The surface this antibody Fv covers on an Actinomycetes phosphoglucosamine mutase consists mostly of β-strands, bordered by loops and a little helix. It offers hydrophobic side chains, charged ones and exposed backbone.

Target sequence: MTVLPQELINVSVADKHAVAQAVSVKQAVADAEAELGERGRVLLRPSGTEQLVRVMVEATTLEAARGTAQRIADIVAKPLS

Starting Fv: VH: QVQLQESGPGLVKPSETLSLTCTVSGFLDEDDDYHWVRQAPGKGLEWLGVIFTDGKAFYNTPFTSRLTISVDTSKNQFSLKLSSVTAADTAVYYCARSNSFYFDHWGQGTLVTVSS VL: EIVLTQSPDFQSVTPKEKVTITCRASQSVVNLLHWYQQKPDQSPKLLIKHASTLLSGIPSRFSGSGSGTDFTLTINSLEAEDAATYYCQQGRRTIWTFGQGTKLEIK

A model of the two together, with the target as the first chain:
Amino acid sequence: MTVLPQELINVSVADKHAVAQAVSVKQAVADAEAELGERGRVLLRPSGTEQLVRVMVEATTLEAARGTAQRIADIVAKPLS
Amino acid sequence: QVQLQESGPGLVKPSETLSLTCTVSGFLDEDDDYHWVRQAPGKGLEWLGVIFTDGKAFYNTPFTSRLTISVDTSKNQFSLKLSSVTAADTAVYYCARSNSFYFDHWGQGTLVTVSS
Amino acid sequence: EIVLTQSPDFQSVTPKEKVTITCRASQSVVNLLHWYQQKPDQSPKLLIKHASTLLSGIPSRFSGSGSGTDFTLTINSLEAEDAATYYCQQGRRTIWTFGQGTKLEIK
């Protein structure tokens, strides 16, 4: 089984549960999954104990995984409005 | 009060597969991450990879072709297989737990020697 | 990959003195930098998380500071039991990396 390139970024946030449910974050994940197709995966998980959100992207190239993970991380880091 | 314990053979021949298991006391918490870290004799710490309880794994770049980490939540275990080993893979292997990628619980470590 | 460079690599120290160890990251890790102590033939032990938060049970002579790329571990009034190797570790992004270590020995 071939392991696809992956990137994971931890993002500090004020409210991990609110961020995980935010429309902007959900839209960013959906856009990323559509762009990456069936060979890519996006995982976004709040930390159990810390005010952090874990952004993981698996893609066919490392450049795509890193770029997508950073885009989602930037959206996650923004204050909710 | 979480305890981790590594187990597996301490001697592995070159070109074979190094296989270790970590047993976690209690249960594998879905909010935690489970890691393998190694330390060659006299050297620093090297992160190998992480597995989540849903089976997703991330690996350090040099190991992506040879390393597999797996999890068995029914046995409270996660495992490491490192194929095609050489003497450079001789190290103390630690399993560790983290919640947000700081390692708050470590196993005692097990030395694996790669030698003919 | 985020490289962590510690300074010094080695220091011979006298009990009751103040010891300072630095860790520099090649890119910002915000405050997601953690410090470990490892005594000979033992597993690493987490001392400080998130740059400055002392773990329960760690003596108050240990403290941490810094953010971004420059971090410091301080031991005020060193004790003999503090002879060990100290590692910083970043938890910002894959690949998770450790500094090369700083070994403290008692004179």
């Amino acid at each position: 089984m071939t392991v696809l390139p992956q990137e994971l970024i931890n993002v500090s946030v004020a409210d991990k549960h609110a961020v995980a449910q935010a429309v902007s974050v959900k839209q960013a994940v959906a856009d990323a999954e559509a762009e990456l197709g069936e060979r890519g995966r996006v995982l976004l998980r709040p930390s159990g104990t810390e005010q952090l959100v874990r952004v993981m992207v698996e893609a066919t190239t490392l450049e795509a995984a890193r770029g997508t993970a950073q885009r989602i991380a930037d959206i996650v880091a923004k204050p909710l409005s | 009060q979480v305890q981790l314990q590594e187990s597996g053979p301490g001697l592995v021949k070159p070109s074979e597969t190094l296989s270790l298991t970590c047993t976690v006391s209690g249960f594998l918490d879905e909010d935690d991450d489970y890691h393998w870290v190694r330390q060659a004799p006299g050297k620093g710490l090297e992160w190998l990879g992480v597995i989540f309880t849903d089976g997703k794994a991330f690996y350090n770049t040099p190991f992506t072709s040879r390393l597999t980490i797996s999890v068995d939540t029914s046995k409270n275990q996660f495992s490491l297989k490192l194929s095609s080993v050489t003497a450079a893979d001789t190290a103390v292997y630690y399993c560790a737990r983290s919640n947000s990628f700081y390692f708050d619980h470590w196993g005692q470590g097990t030395l694996v020697t790669v030698s003919s | 990959e985020i490289v962590l460079t510690q300074s010094p690599d080695f220091q011979s120290v006298t009990p009751k003195e103040k010891v300072t160890i630095t860790c520099r990251a090649s890119q910002s890790v915000v405050n997601l930098l953690h410090w470990y102590q490892q005594k000979p033939d033992q597993s690493p032990k987490l001392l400080i998380k998130h740059a400055s938060t002392l773990l329960s049970g760690i003596p108050s002579r240990f403290s941490g500071s810094g953010s971004g790329t420059d971090f410091t571990l301080t031991i005020n009034s060193l004790e003999a039991e503090d002879a060990a190797t100290y590692y910083c570790q970043q938890g910002r992004r894959t690949i998770w990396t450790f500094g090369q270590g700083t070994k403290l020995e008692i004179k």

All structures and binding effects here come from calculation, not experiment. Binder residues are marked HC (heavy chain) or LC (light chain), and unmarked residues belong to the target. Numbering is sequential along each chain. Each mutant is built on and compared with the incumbent, the best design so far.

## Mutant 1

What does HC K56L do in CDR-H2?

Prediction: The calculation favors it, and it becomes the incumbent. The lysine holds its positive charge near the target's R41, whereas leucine rests against M56. Trading repulsion for a hydrophobic contact probably explains the gain. The HC S100 backbone also picks up a hydrogen bond to N10.

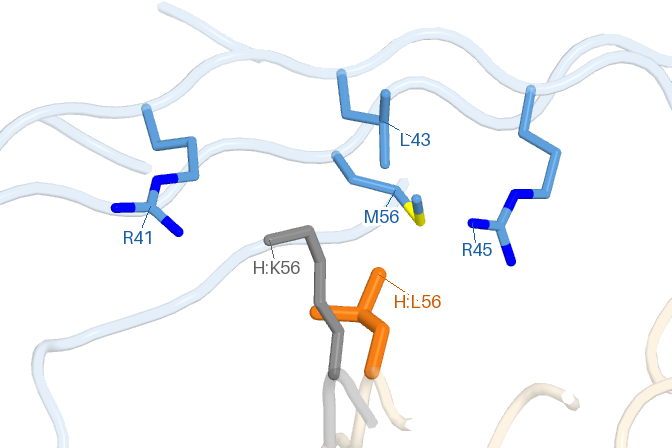
HC K56L, with the old side chain gray, the new one orange, and target R41, L43, R45 and M56 blue. Only one of the repeated predictions is pictured each time, with dashes for its possible hydrogen bonds; a bond that most other predictions lack is treated as absent in the text.

## Mutant 2

How does HC F52Q/Y102N fare, spanning CDR-H2 and CDR-H3?

Prediction: It is disfavored. The HC F52 ring lies against R45 and M56, while glutamine only hydrogen-bonds to R45. HC Y102 both leans on and hydrogen-bonds to E50, which asparagine scarcely reaches. Losing either ring could be responsible, despite new hydrogen bonds to E50 from HC S100 and LC H50.

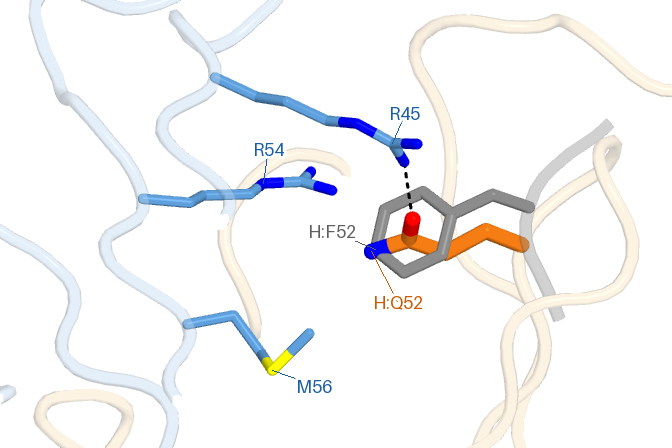
HC F52Q beside target R45, R54 and M56.

## Mutant 3

What if HC F52G accompanies LC R92I in CDR-L3?

Prediction: The pair is strongly disfavored. No reliable complex emerges, so the new contacts are unknown. Glycine removes the ring covering R45 and M56, and β-branched isoleucine might disturb the backbone pairing of LC R92 with N10.

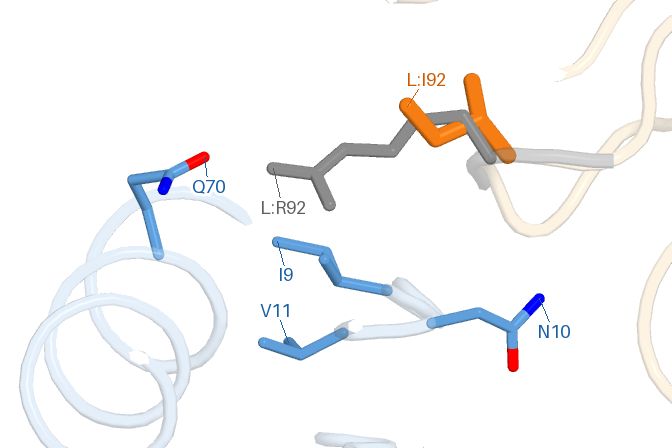
LC R92I near target I9, N10, V11 and Q70.

## Mutant 4

Where does HC F52Y with LC G91R stand?

Prediction: The calculation heavily disfavors it and cannot place the Fv with confidence. In the incumbent, the LC G91 backbone hydrogen-bonds to N10, where an arginine may not fit. The hydroxyl added to HC F52, beside R45 and M56, could also contribute.

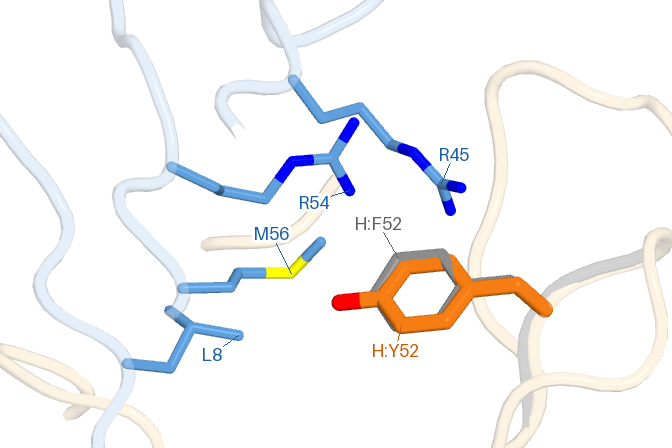
HC F52Y laid onto the incumbent's pose, with target L8, R45, R54 and M56.

## Mutant 5

What follows from HC N99T/Y102R in CDR-H3?

Prediction: The calculation is about indifferent, so the incumbent stays. HC N99 hydrogen-bonds to the target loop at S47, G48 and T49, while threonine only grazes that loop. The new arginine forms a salt bridge with E50, which may offset the loss.

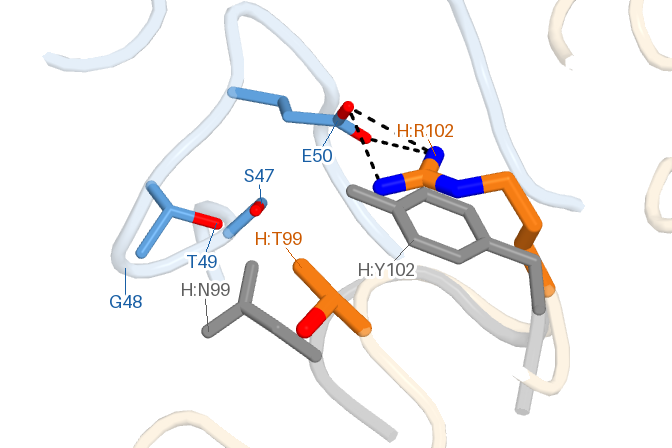
HC N99T/Y102R beside target S47, G48, T49 and E50.

## Mutant 6

How does CDR-H3 respond to HC S100P?

Prediction: This mutation is disfavored. Serine hydrogen-bonds to S47 and, through its backbone, to N10. Proline, with neither hydroxyl nor backbone NH, simply sits against S47, E50 and L52. Those contacts apparently do not repay the lost hydrogen bonding.

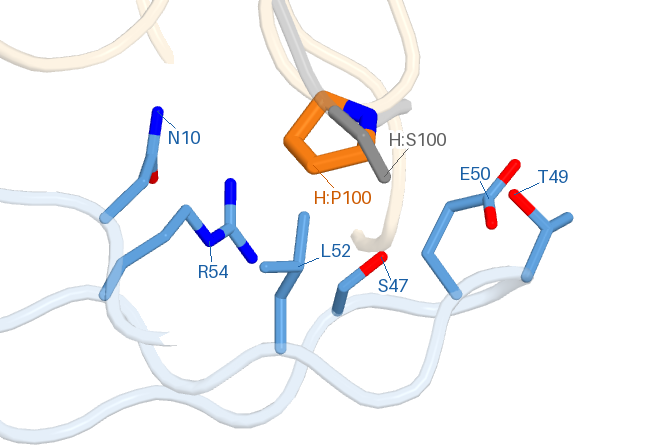
HC S100P among target N10, S47, E50 and L52.

## Mutant 7

What happens when HC F58M in CDR-H2 joins LC G91K?

Prediction: The mutant is disfavored by a wide margin, with no trustworthy bound arrangement. Methionine replaces a ring spanning Q6, L8 and M56, and lysine adds bulk where glycine approaches N10. Crowding would fit mutant 4 too, but neither mutant isolates LC G91.

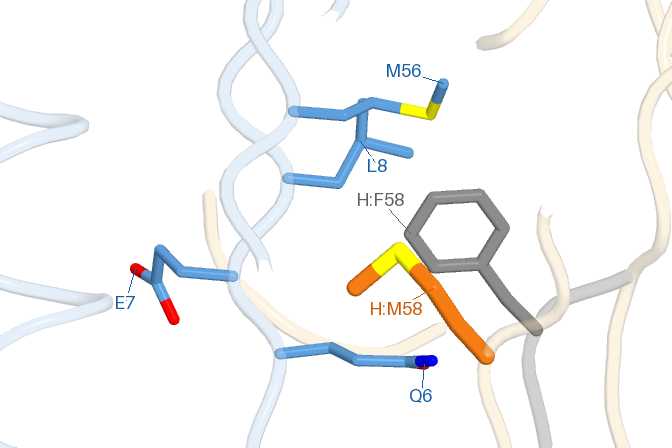
HC F58M with target Q6, E7, L8 and M56.

## Mutant 8

How does HC L56Q compare?

Prediction: The calculation disfavors it. Glutamine lies against R41 instead of M56, while HC F58 loses touch with L8 and HC S100 loses its bond to N10. Since both lysine and neutral glutamine trail leucine, hydrophobic contact seems to matter beyond removing the charge.

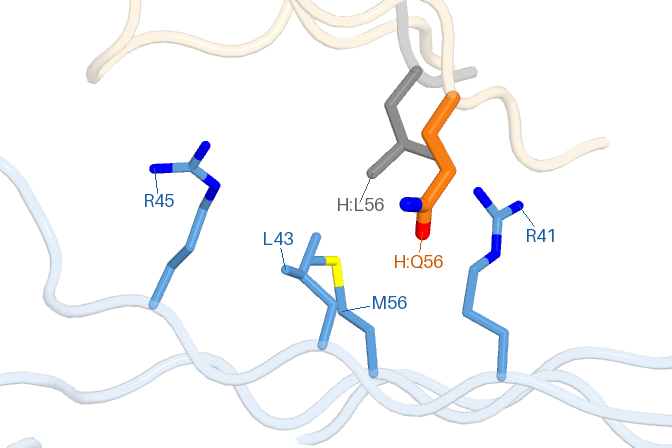
HC L56Q near target R41, L43, R45 and M56.

## Mutant 9

What is the effect of HC Y59D/Y102A?

Prediction: The combination is disfavored. HC Y59, in CDR-H2, only brushes Q6, whereas HC Y102 engages E50, and neither replacement keeps a lasting contact. Losing the hold on E50 is a plausible cause, though contacts elsewhere with L8, N10 and R54 also lapse.

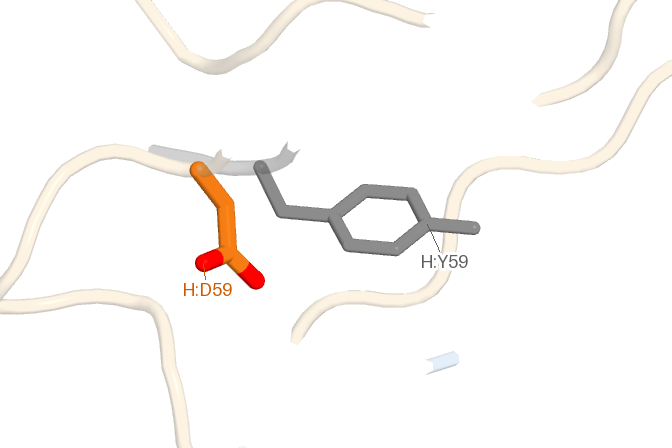
HC Y59D, with no target residue near enough to draw.

## Mutant 10

What comes of pairing HC F58N with LC R92Y?

Prediction: It is sharply disfavored, leaving no dependable complex to inspect. Small, polar asparagine is probably a poor substitute for a ring over L8 and M56. Tyrosine might also upset the backbone pairing with N10, and the two effects cannot be separated.

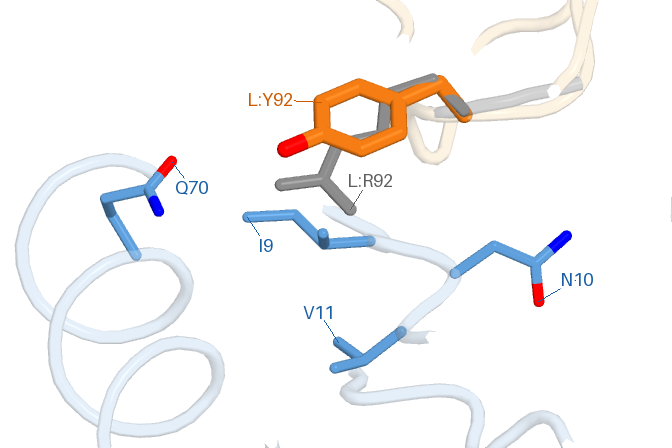
LC R92Y laid onto the incumbent's pose, with target I9, N10, V11 and Q70.

## Mutant 11

How does HC D32Y/F101T fare, spanning CDR-H1 and CDR-H3?

Prediction: Strongly favored by the calculation, it becomes the incumbent. HC D32 has no stable partner, but tyrosine reaches T49. HC F101 touches L8, N10 and R54, while the smaller threonine meets L52 instead. HC F52 gains contact with R54, and the salt bridge from LC K49 to E50 disappears. Better coverage of the target loop or relief of crowding could be at work, and neither mutation can be credited alone.

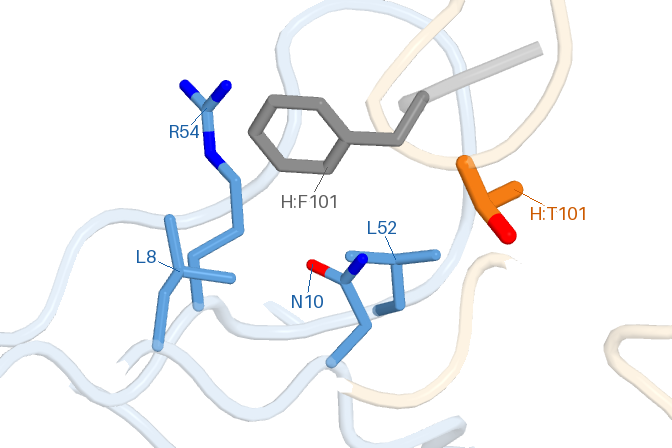
HC F101T among target L8, N10, L52 and R54.

## Mutant 12

What does LC I95P/W96F do in CDR-L3?

Prediction: The pair is favored and carried forward. Neither isoleucine nor proline holds a target contact, and phenylalanine gives up tryptophan's contact with L8 to skim N10. These contacts do not explain the gain. A reshaped loop might seat the Fv better, as HC F58 now meets E7 and HC S100 rests against R54.

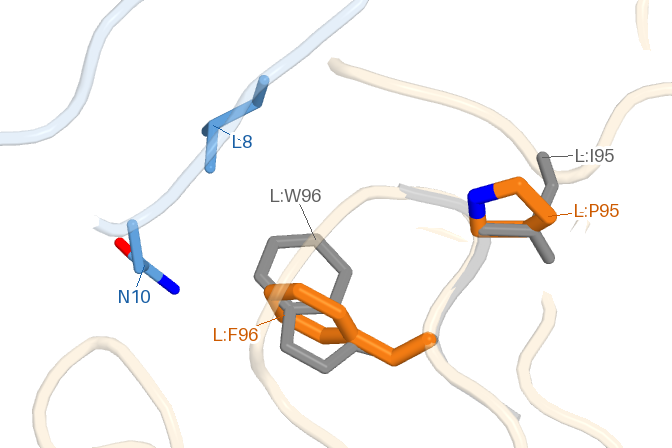
LC I95P/W96F near target L8 and N10.

## Mutant 13

Where does HC F58Y/S100K land?

Prediction: The calculation disfavors it. Tyrosine keeps the phenylalanine's contacts with Q6, E7, L8 and M56. Lysine forfeits serine's hydrogen bonds to N10, S47 and R54 and brings a positive charge beside R54, making it the likelier, though unproven, cause.

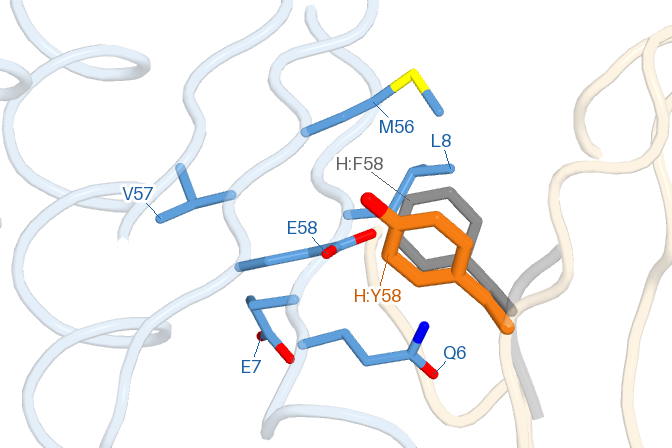
HC F58Y with target Q6, E7, L8 and M56.

## Mutant 14

What about HC S100T?

Prediction: It is roughly neutral and is not adopted. Threonine keeps the hydrogen bond to S47 and stays against L52 and R54, but drops serine's bonds to N10 and R54. Proline and lysine both lose the S47 bond, suggesting that a small hydroxyl side chain is what matters here.

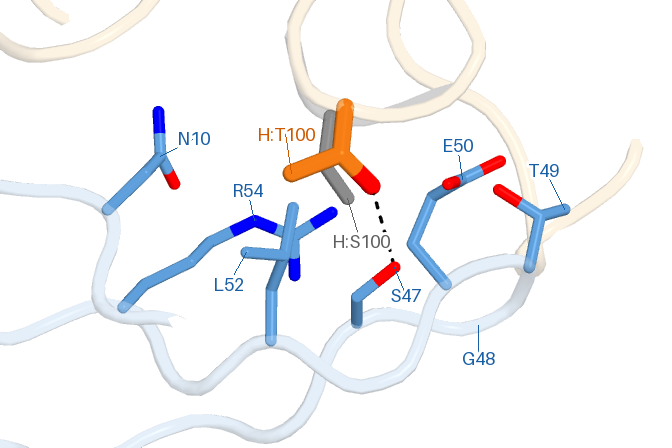
HC S100T among target N10, S47, L52 and R54.

## Mutant 15

What results from HC Y32T together with LC T94S?

Prediction: This mutant is disfavored. In CDR-H1, threonine loses the tyrosine's contact with T49. In CDR-L3, serine preserves the hydrogen bonds to the L8 backbone but, lacking a methyl group, no longer nestles against that residue. HC S100 also loses its bonds to N10 and S47. Either mutation may contribute.

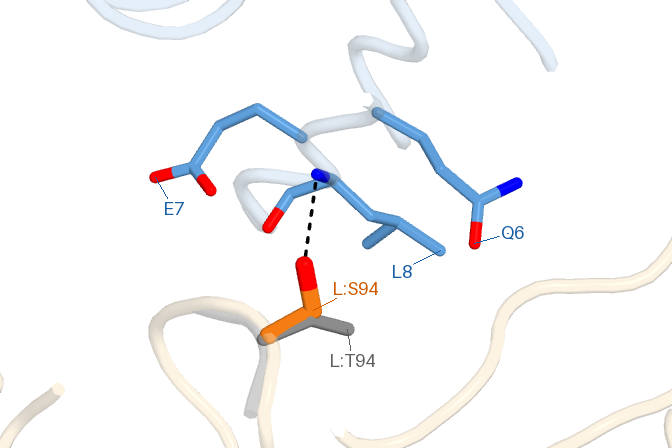
LC T94S beside target Q6, E7 and L8.

## The design and its target

The best design is mutant 12, which carries HC D32Y/K56L/F101T and LC I95P/W96F. The calculation strongly favors it over the start and models its interface confidently.

Final Fv: VH: QVQLQESGPGLVKPSETLSLTCTVSGFLDEDYDYHWVRQAPGKGLEWLGVIFTDGLAFYNTPFTSRLTISVDTSKNQFSLKLSSVTAADTAVYYCARSNSTYFDHWGQGTLVTVSS VL: EIVLTQSPDFQSVTPKEKVTITCRASQSVVNLLHWYQQKPDQSPKLLIKHASTLLSGIPSRFSGSGSGTDFTLTINSLEAEDAATYYCQQGRRTPFTFGQGTKLEIK

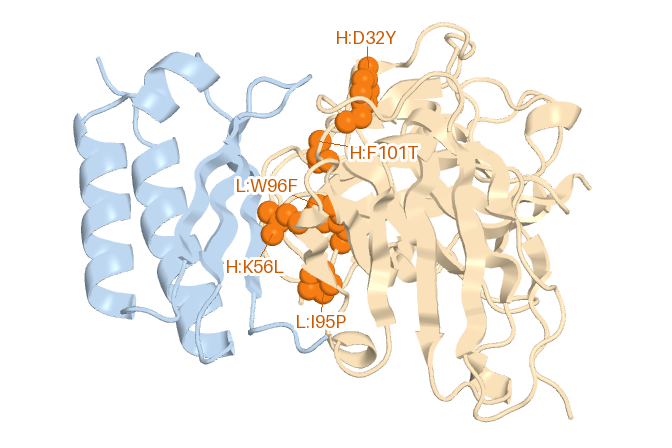
The whole final complex, with the target pale blue, the binder pale orange, and side chains that differ from the start as orange spheres.

The predictions favor a binder whose LC G91, R92 and T94 hydrogen-bond along the target strand at L8 and N10, with LC R93 bridging to E7. Around M56 they favor hydrophobic cover: leucine at HC 56 and, judging from paired mutations, aromatic rings at HC 52 and 58. HC D33 and HC D54 pair with R54 and R45, though neither is varied.

Along the loop from S47 to E50, the predicted preference is for serine or threonine at HC 100 and, less certainly, a side chain at HC 102 long enough to bond with E50. HC D32Y/F101T and LC I95P/W96F are supported only as pairs.

The predictions argue against lysine or glutamine at HC 56 and proline at HC 100. More tentatively, they discourage a positive charge beside R54, long side chains at LC 91, and removing the aromatic rings at HC 52 and 58.